The nanobody in this study covered a mostly helical face of coenzyme PQQ synthesis protein D from Hydrogenobacter thermophilus, a surface edged by strand and loop segments where acidic side chains lie among hydrophobic ones. All structures and binding effects described here were predicted by computation, and none was measured.

Target sequence: MIEYEKIPILKKGVVLRETANRKLLLIPEGYIELDDVSWDILRRCDGTKKLGEIIEELKSVYTGDPKIIEEDTLQLLMELKKECLLDFFSS

Starting nanobody: QVQLQESGGGLVQPGGSLRLSCAASGRISSTYVASWFRQAPGKEREFVAVAYGFAGYTFYADSVQGRFTVSRDDAKNTVYLQMNSLKPEDTAVYYCAIRERSLFRPEYFYWGQGTQVTVSS

Computed backbone of the complex, before any changes:
């Protein structure tokens, strides 16, 4: 598990873009189309919030099992970190 | 390997209701994404509804919004599609599909064999 005190932020050259009804993650090699849940998670990764705060916000917005909300969020962010598109930093 | 078994299809009159079930066997991540698709004769398969691992988050095609409800029972590894106010244009084979959540290396969908829904007087 990643430390909840760290701040996730998209790396340089990785940008969220919404055009018409499409939500995109722009990356150096092109783009990835995002579903609504992934977009909502990633728009909170703007460098201003700790991982723990982001997870609590998502738990307050979405109904359902808080454990699943946490697991899904971590899975997405760890996938982006593995692909070198997002990183975590202290304070 | 995950296997999916749809059930609950059949013949129903316009305005009627059916509830489809999709039971999964084998191990599935708690964060799986479950979808329903349908294919009418001579047409391409089209999206109907999706239920995310976030309980409460669902999304529907415009043609079924307000009439169909997707839900999940994760304890039973089962996904449901409640279809109300059925119309002849809802006639199709309905497929359940499940995938792991990934953006960059999408895993394959697991697909069921389909269940026929026929809306006719």

Residues are numbered sequentially along each chain, without an antibody numbering scheme. At the start, the binder's CDR1 lay against target Glu71, Asp72 and Gln75, CDR2 covered the area around target Val37, and CDR3 reached from target Asp35 to Glu83. Every mutation was made in the binder, on the running best of the moment.

## Round 1: Ala55Gly/Leu103Ile

Ala55Gly/Leu103Ile underperformed the starting design in silico. In CDR2, Ala55 had rested against target Gly64, while Leu103 in CDR3 had touched target Leu34 and Leu76 and hydrogen-bonded through its backbone to Glu79. The variant could not be placed reliably on the target, so its contacts were unknown, and the starting design remained the running best.

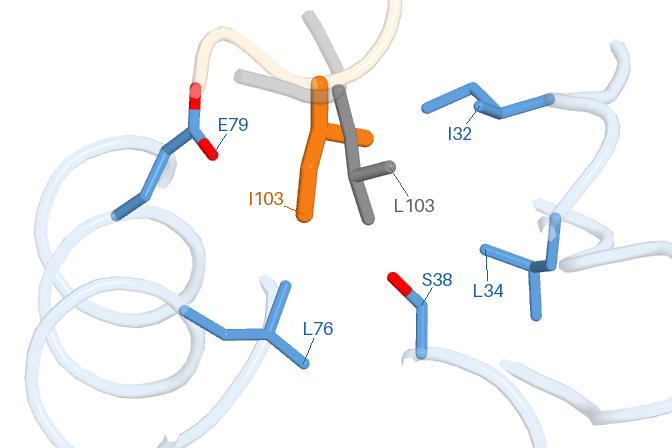
Leu103Ile, overlaid on the earlier pose near target Ile32, Leu34 and Leu76, with the old side chain gray, the new one orange and target residues blue. Only one of the repeated predictions is pictured each time, with dashes for its possible hydrogen bonds; the text follows the consensus of the predictions, so the two can differ.

## Round 2: Ser30Thr/Thr31Arg

Predicted binding was weaker with Ser30Thr/Thr31Arg in CDR1. Ser30 had hydrogen-bonded to target Glu71, and Thr31 had sat against Glu71 and Asp72 while bonding to Gln75. Arginine might seem suited to such acidic neighbours, but no dependable pose emerged. Its length may have been awkward here, although the two mutations were not separated.

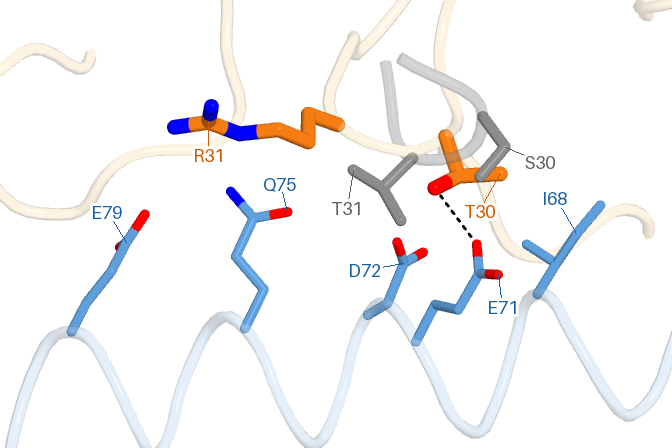
Ser30Thr/Thr31Arg beside target Glu71, Asp72 and Gln75.

## Round 3: Tyr52Arg/Ala55Gly/Leu103Ile

Tyr52Arg/Ala55Gly/Leu103Ile was superior by the score and became the running best. In CDR2, Tyr52 had hydrogen-bonded to target Asp35. Arg52 formed salt bridges with both Asp35 and Asp72 and kept the contact with Val37. Gly55 made a backbone-to-backbone hydrogen bond with target Thr63, and Ile103 added target Ile32 to the leucine's contacts. Binder Arg101 gave up its bridge to Asp35 but gained contact with target Leu76.

This variant differed from that of round 1 only at position 52, so arginine made the difference in this background, probably by pairing with two carboxylates at once.

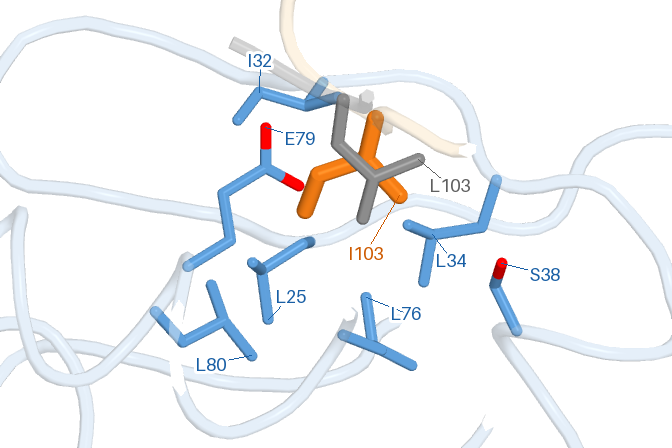
Leu103Ile among target Ile32, Leu34, Leu76 and Glu79.

## Round 4: Ile103Leu

The reversion Ile103Leu was far inferior by the score. Ile103 had nestled against target Ile32, Leu34 and Leu76, and with leucine the binding position became uncertain. Leucine had been accommodated in the starting design, so the preference for isoleucine's branching near the backbone may have depended on the changes in CDR2.

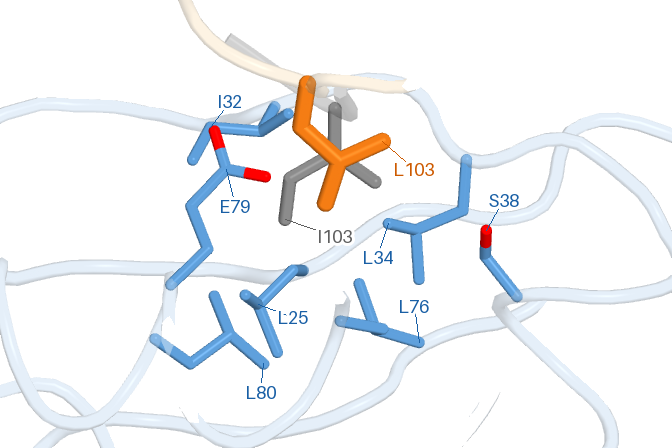
Ile103Leu near target Ile32, Leu34 and Leu76.

## Round 5: Arg52Tyr/Gly55Asp/Phe104Leu

Arg52Tyr/Gly55Asp/Phe104Leu gave much weaker predicted binding and no trustworthy complex. It removed the charge that bridged target Asp35 and Asp72, and put an acid where the binder's backbone had met target Thr63. It also shrank Phe104, the CDR3 residue that spanned target Ile32, Glu79, Leu80, Glu83 and Leu85. Any of the three could have contributed.

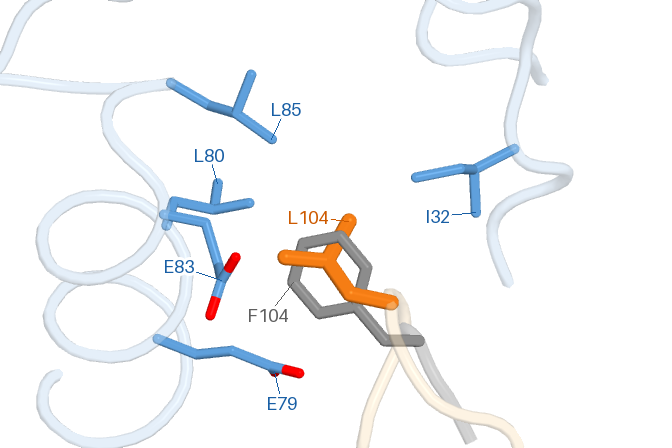
Phe104Leu beside target Ile32, Leu80, Glu83 and Leu85.

## Round 6: Gly55Ala/Ile103Arg/Phe104Val

In silico, Gly55Ala/Ile103Arg/Phe104Val underperformed badly. The model could not settle on a placement. Besides restoring a methyl group near target Thr63, the variant put a charge where Ile103 had met hydrophobic side chains and replaced the broad ring of Phe104 with a short valine. Poorer coverage of that hydrophobic patch was a plausible cause.

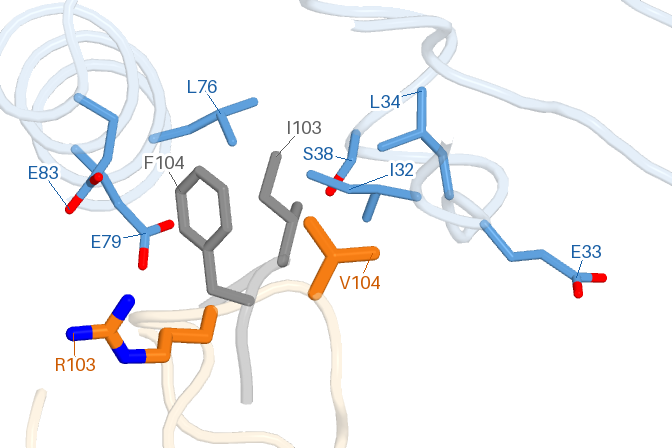
Ile103Arg/Phe104Val, overlaid on the earlier pose near target Ile32, Leu34, Leu76 and Glu83.

## Round 7: Ser102Asp

Ser102Asp, in CDR3, greatly weakened predicted binding. The serine had hydrogen-bonded to target Glu79. Aspartate normally cannot donate such a bond and would bring a negative charge close to another, which may explain why the variant had no reliable pose.

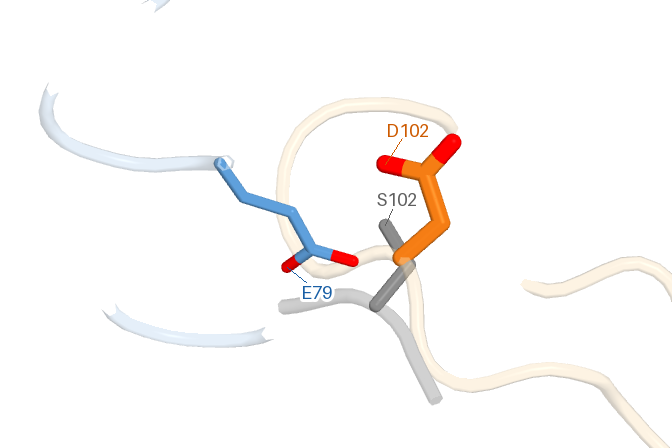
Ser102Asp next to target Glu79.

## Round 8: Ser30Ile/Phe104Tyr

By the score, Ser30Ile/Phe104Tyr was markedly inferior. Isoleucine lacked the hydroxyl that Ser30 had offered to target Glu71, while tyrosine added one to a ring lying against target Leu80 and Leu85. Either might have been a mismatch, but the predicted complex was too uncertain to show which.

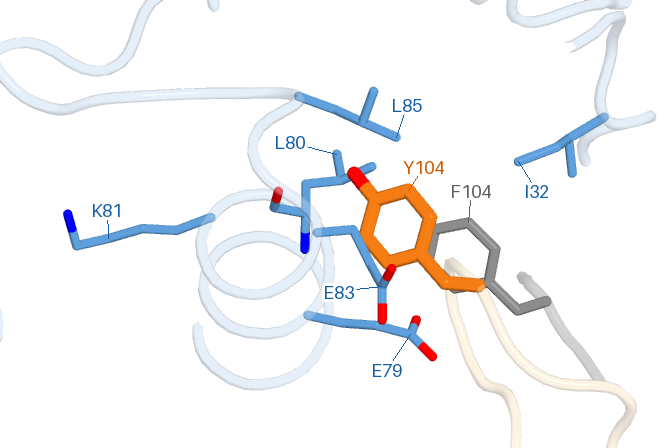
Phe104Tyr, overlaid on the earlier pose near target Ile32, Leu80, Glu83 and Leu85.

## Round 9: Phe59Arg

Phe59Arg outperformed the running best by a wide margin in silico and was carried forward. Neither residue at this CDR2 position made steady contact with the target. Elsewhere, binder Phe54 lost touch with target Ile68, and binder Gly56 lost a backbone hydrogen bond to Thr63. The contacts did not explain the gain, though added positive charge facing an acidic target was one possibility.

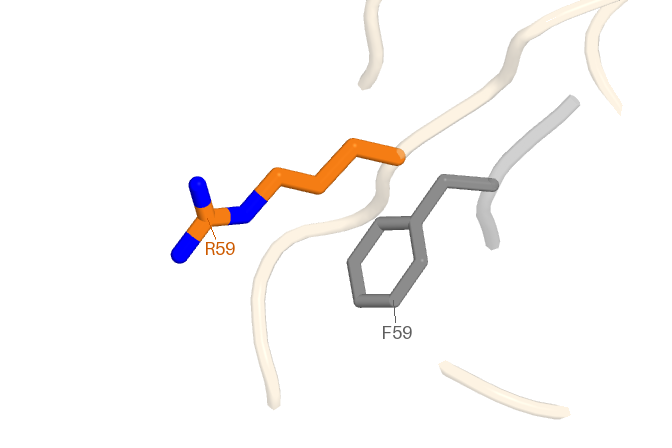
Phe59Arg, with no target residue close enough to be drawn.

## Round 10: Gly56Ala

Predicted binding was far weaker after Gly56Ala, and the pose became doubtful. By then Gly56 had no steady target contact to lose. Glycine permits backbone angles that are costly for alanine, so the mutation may have disturbed the shape of CDR2.

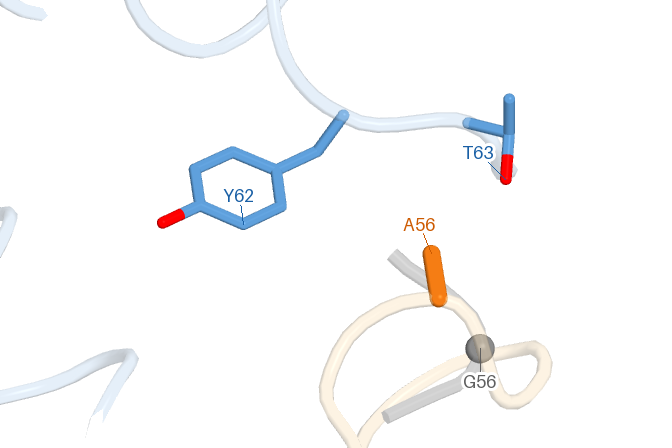
Gly56Ala near target Tyr62 and Thr63.

## Round 11: Arg52Tyr/Phe104Leu

Arg52Tyr/Phe104Leu was inferior by the score. Tyr52 touched and hydrogen-bonded to target Asp35, but both salt bridges and the Val37 contact were gone. Leu104 still met target Ile32, Glu79 and Glu83 but no longer reached Leu80 or Leu85, and binder Arg101 lost contact with Leu76. Both mutated positions gave up interactions, so neither could be blamed alone.

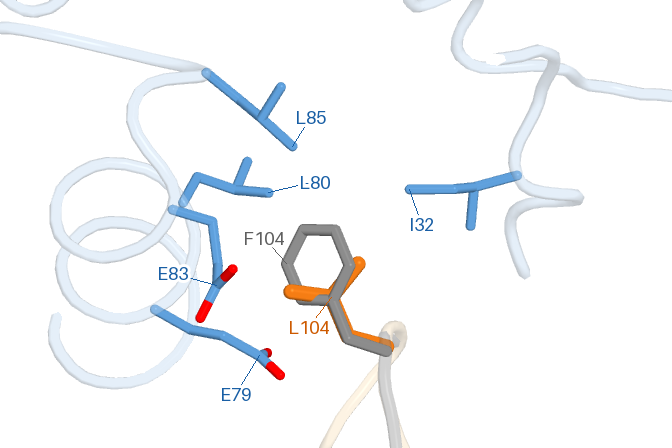
Phe104Leu with target Ile32, Glu79, Leu80, Glu83 and Leu85.

## Round 12: Val33Ile

With Val33Ile, predicted binding was stronger, and the variant became the running best. This CDR1 position had no steady target contact before or after, but binder Arg101 gained one with target Gln75. The extra carbon may have adjusted packing within the nanobody, an indirect effect that the contacts could not confirm.

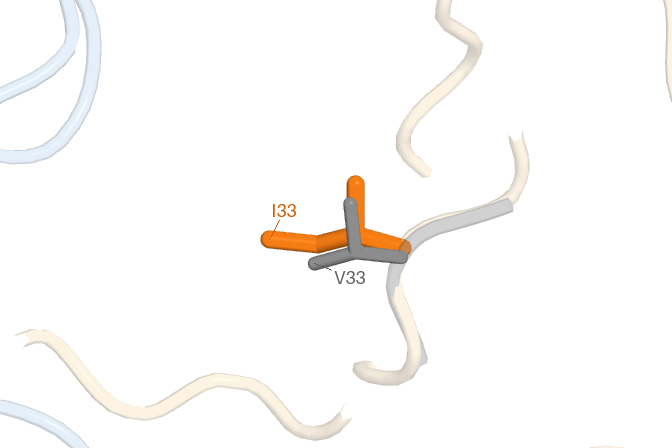
Val33Ile, with no target residue near enough to be shown.

## Round 13: Ile103His

Ile103His underperformed severely in silico, leaving no credible placement. A flat, polar ring replaced the aliphatic side chain that had fitted against target Ile32, Leu34 and Leu76. Together with round 4, this suggested that the site was selective for shape as well as hydrophobicity.

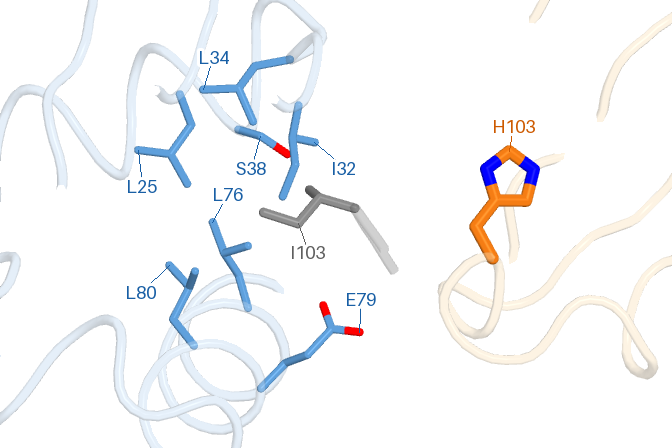
Ile103His, overlaid on the earlier pose near target Ile32, Leu34 and Leu76.

## Round 14: Arg52Tyr/Phe54Leu/Ser102Gly

The score rated Arg52Tyr/Phe54Leu/Ser102Gly far inferior. Phe54, in CDR2, had made broad contact with target Val37, Ile41, Leu58, Tyr62, Ile69 and Asp72, a space that leucine would probably fill less well. The variant also removed the charge of Arg52 and the hydroxyl that Ser102 had offered to target Glu79. With the pose unresolved, the three effects could not be told apart.

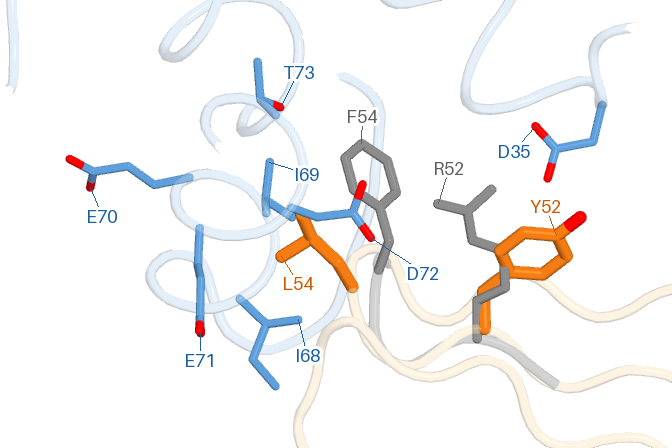
Arg52Tyr/Phe54Leu, overlaid on the earlier pose near target Asp35, Ile69 and Asp72.

## Round 15: Pro106Arg/Phe109Ala

Pro106Arg/Phe109Ala outperformed the running best in silico and replaced it. Neither original CDR3 residue had steadily touched the target. Arg106 now hydrogen-bonded to the backbone of target Glu33, on a strand, while Ala109 made no steady contact. The new bond may have helped, but so might the removal of the rigid proline or the bulky phenylalanine.

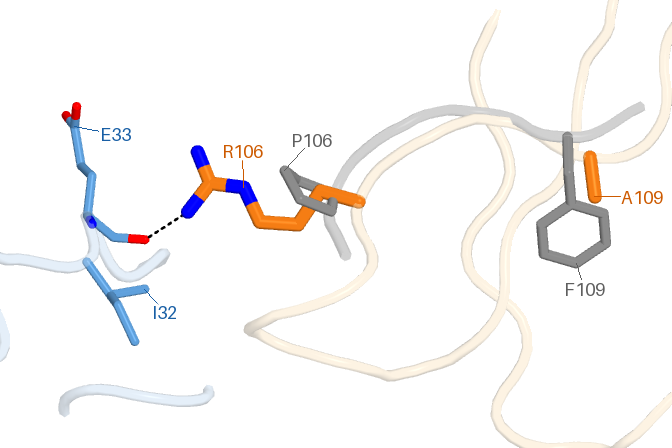
Pro106Arg/Phe109Ala near target Ile32 and Glu33.

## Round 16: Arg52Tyr/Gly55Ala/Arg106Pro

Restoring three starting residues with Arg52Tyr/Gly55Ala/Arg106Pro made predicted binding much weaker. Tyr52 lay against target Asp35 and Val37 without salt bridges, and Pro106 lost the bond to Glu33. Ala55, like the glycine by this stage, only grazed the target around Thr63.

Binder Arg99 and Arg101 both formed bridges to target Asp35, and binder Tyr57 gained contact with Tyr62, while Arg101 lost its hydrogen bond to the Asp72 backbone. The new interactions evidently did not make up for the losses.

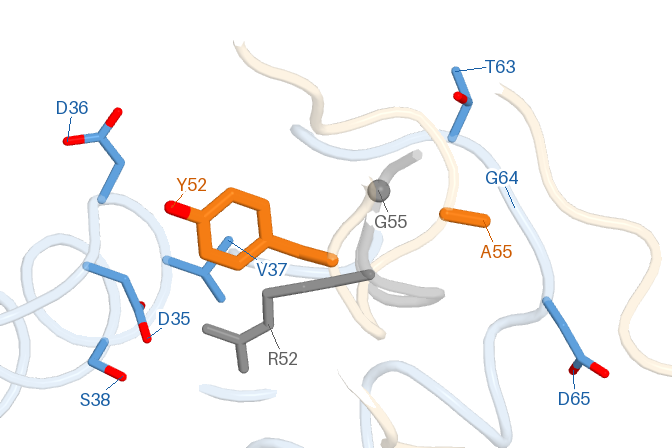
Arg52Tyr/Gly55Ala near target Asp35, Val37, Thr63 and Gly64.

## Round 17: Arg52Leu/Arg106Gln

Arg52Leu/Arg106Gln was greatly inferior by the score. Gln106 preserved the hydrogen bond to the backbone of target Glu33, whereas Leu52 kept only the Val37 contact. Binder Arg101 again bridged to target Asp35, losing its Asp72 backbone bond and its contact with Leu76. This pointed toward position 52, where arginine may have freed Arg101 for other partners, although losing the charge at 106 could also have mattered.

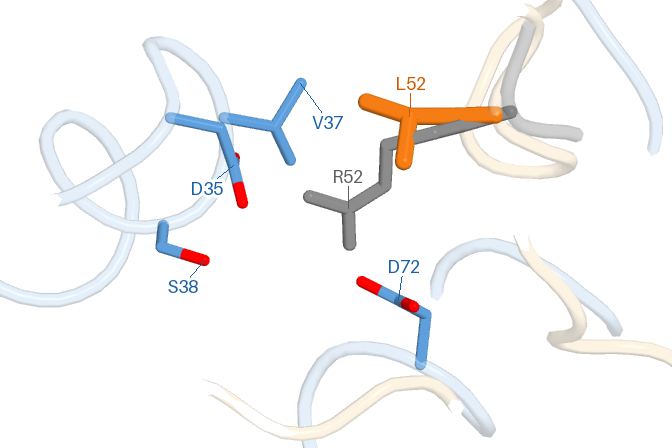
Arg52Leu beside target Asp35, Val37 and Asp72.

## Round 18: Thr31His/Ile103His/Arg105Lys

Thr31His/Ile103His/Arg105Lys fell far behind in silico and yielded no dependable pose. Thr31 had hydrogen-bonded to target Gln75, and Ile103 had occupied the hydrophobic patch. Arg105, which bridged to target Glu83 at the start, now merely brushed Glu79. Ile103His had been very unfavorable alone in round 13, so this result said little about the other two mutations.

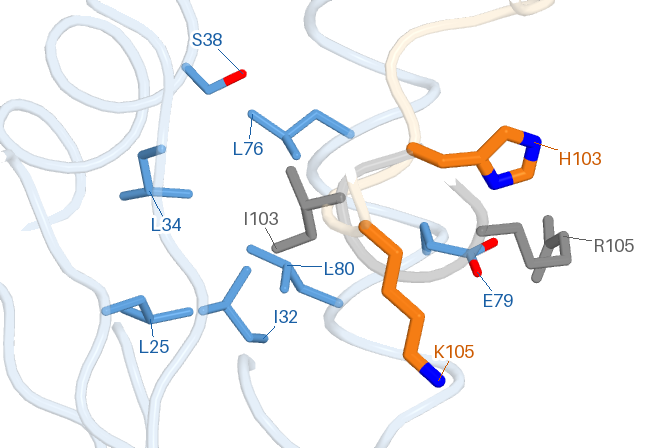
Ile103His/Arg105Lys, with target Ile32, Leu34, Leu76 and Glu79.

## The resulting design

The overall best came from round 15 and carried Val33Ile/Tyr52Arg/Ala55Gly/Phe59Arg/Leu103Ile/Pro106Arg/Phe109Ala. Its predicted binding was far stronger than that of the starting design, and its interface was modelled with confidence.

Final nanobody: QVQLQESGGGLVQPGGSLRLSCAASGRISSTYIASWFRQAPGKEREFVAVARGFGGYTRYADSVQGRFTVSRDDAKNTVYLQMNSLKPEDTAVYYCAIRERSIFRREYAYWGQGTQVTVSS

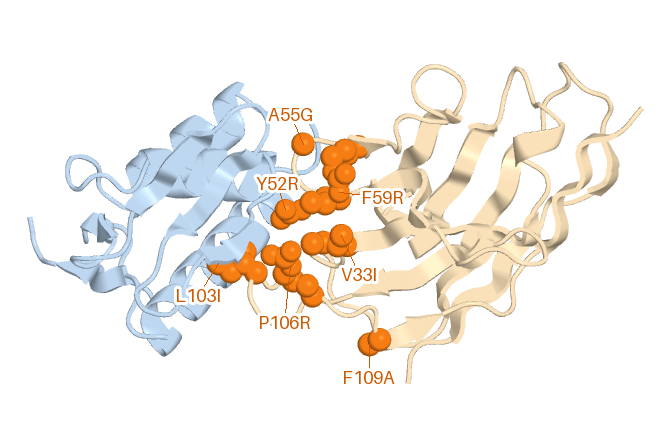
The whole final complex, with the target pale blue, the binder pale orange and the side chains that differ from the start as orange spheres.

## What the predictions favored

At the acidic centre of the site, the predictions favored arginine at binder position 52, bridging target Asp35 and Asp72, alongside Arg101, which engaged Ser38, Asp72, Gln75 and Leu76. Hydrophobic anchors flanked this pair: Phe54 against target Val37, Ile41 and their neighbours, Ile103 against Ile32, Leu34 and Leu76, and Phe104 reaching Leu80 and Leu85. The case for the phenylalanines rested on their contacts and on combined mutations.

Around these anchors, the best design kept small hydroxyl-bearing residues at 30, 31 and 102 for target Glu71, Gln75 and Glu79, Tyr57 against Asp36 and Val37, and a hydrogen-bond donor at 106 for the Glu33 backbone. Arg59 and Ile33 were favored even without steady target contact.

The predictions argued against an acid at 102, alanine in place of Gly56, and histidine or a return to leucine at 103. Variants that gave up Arg52 or shrank either anchoring phenylalanine also consistently underperformed in silico.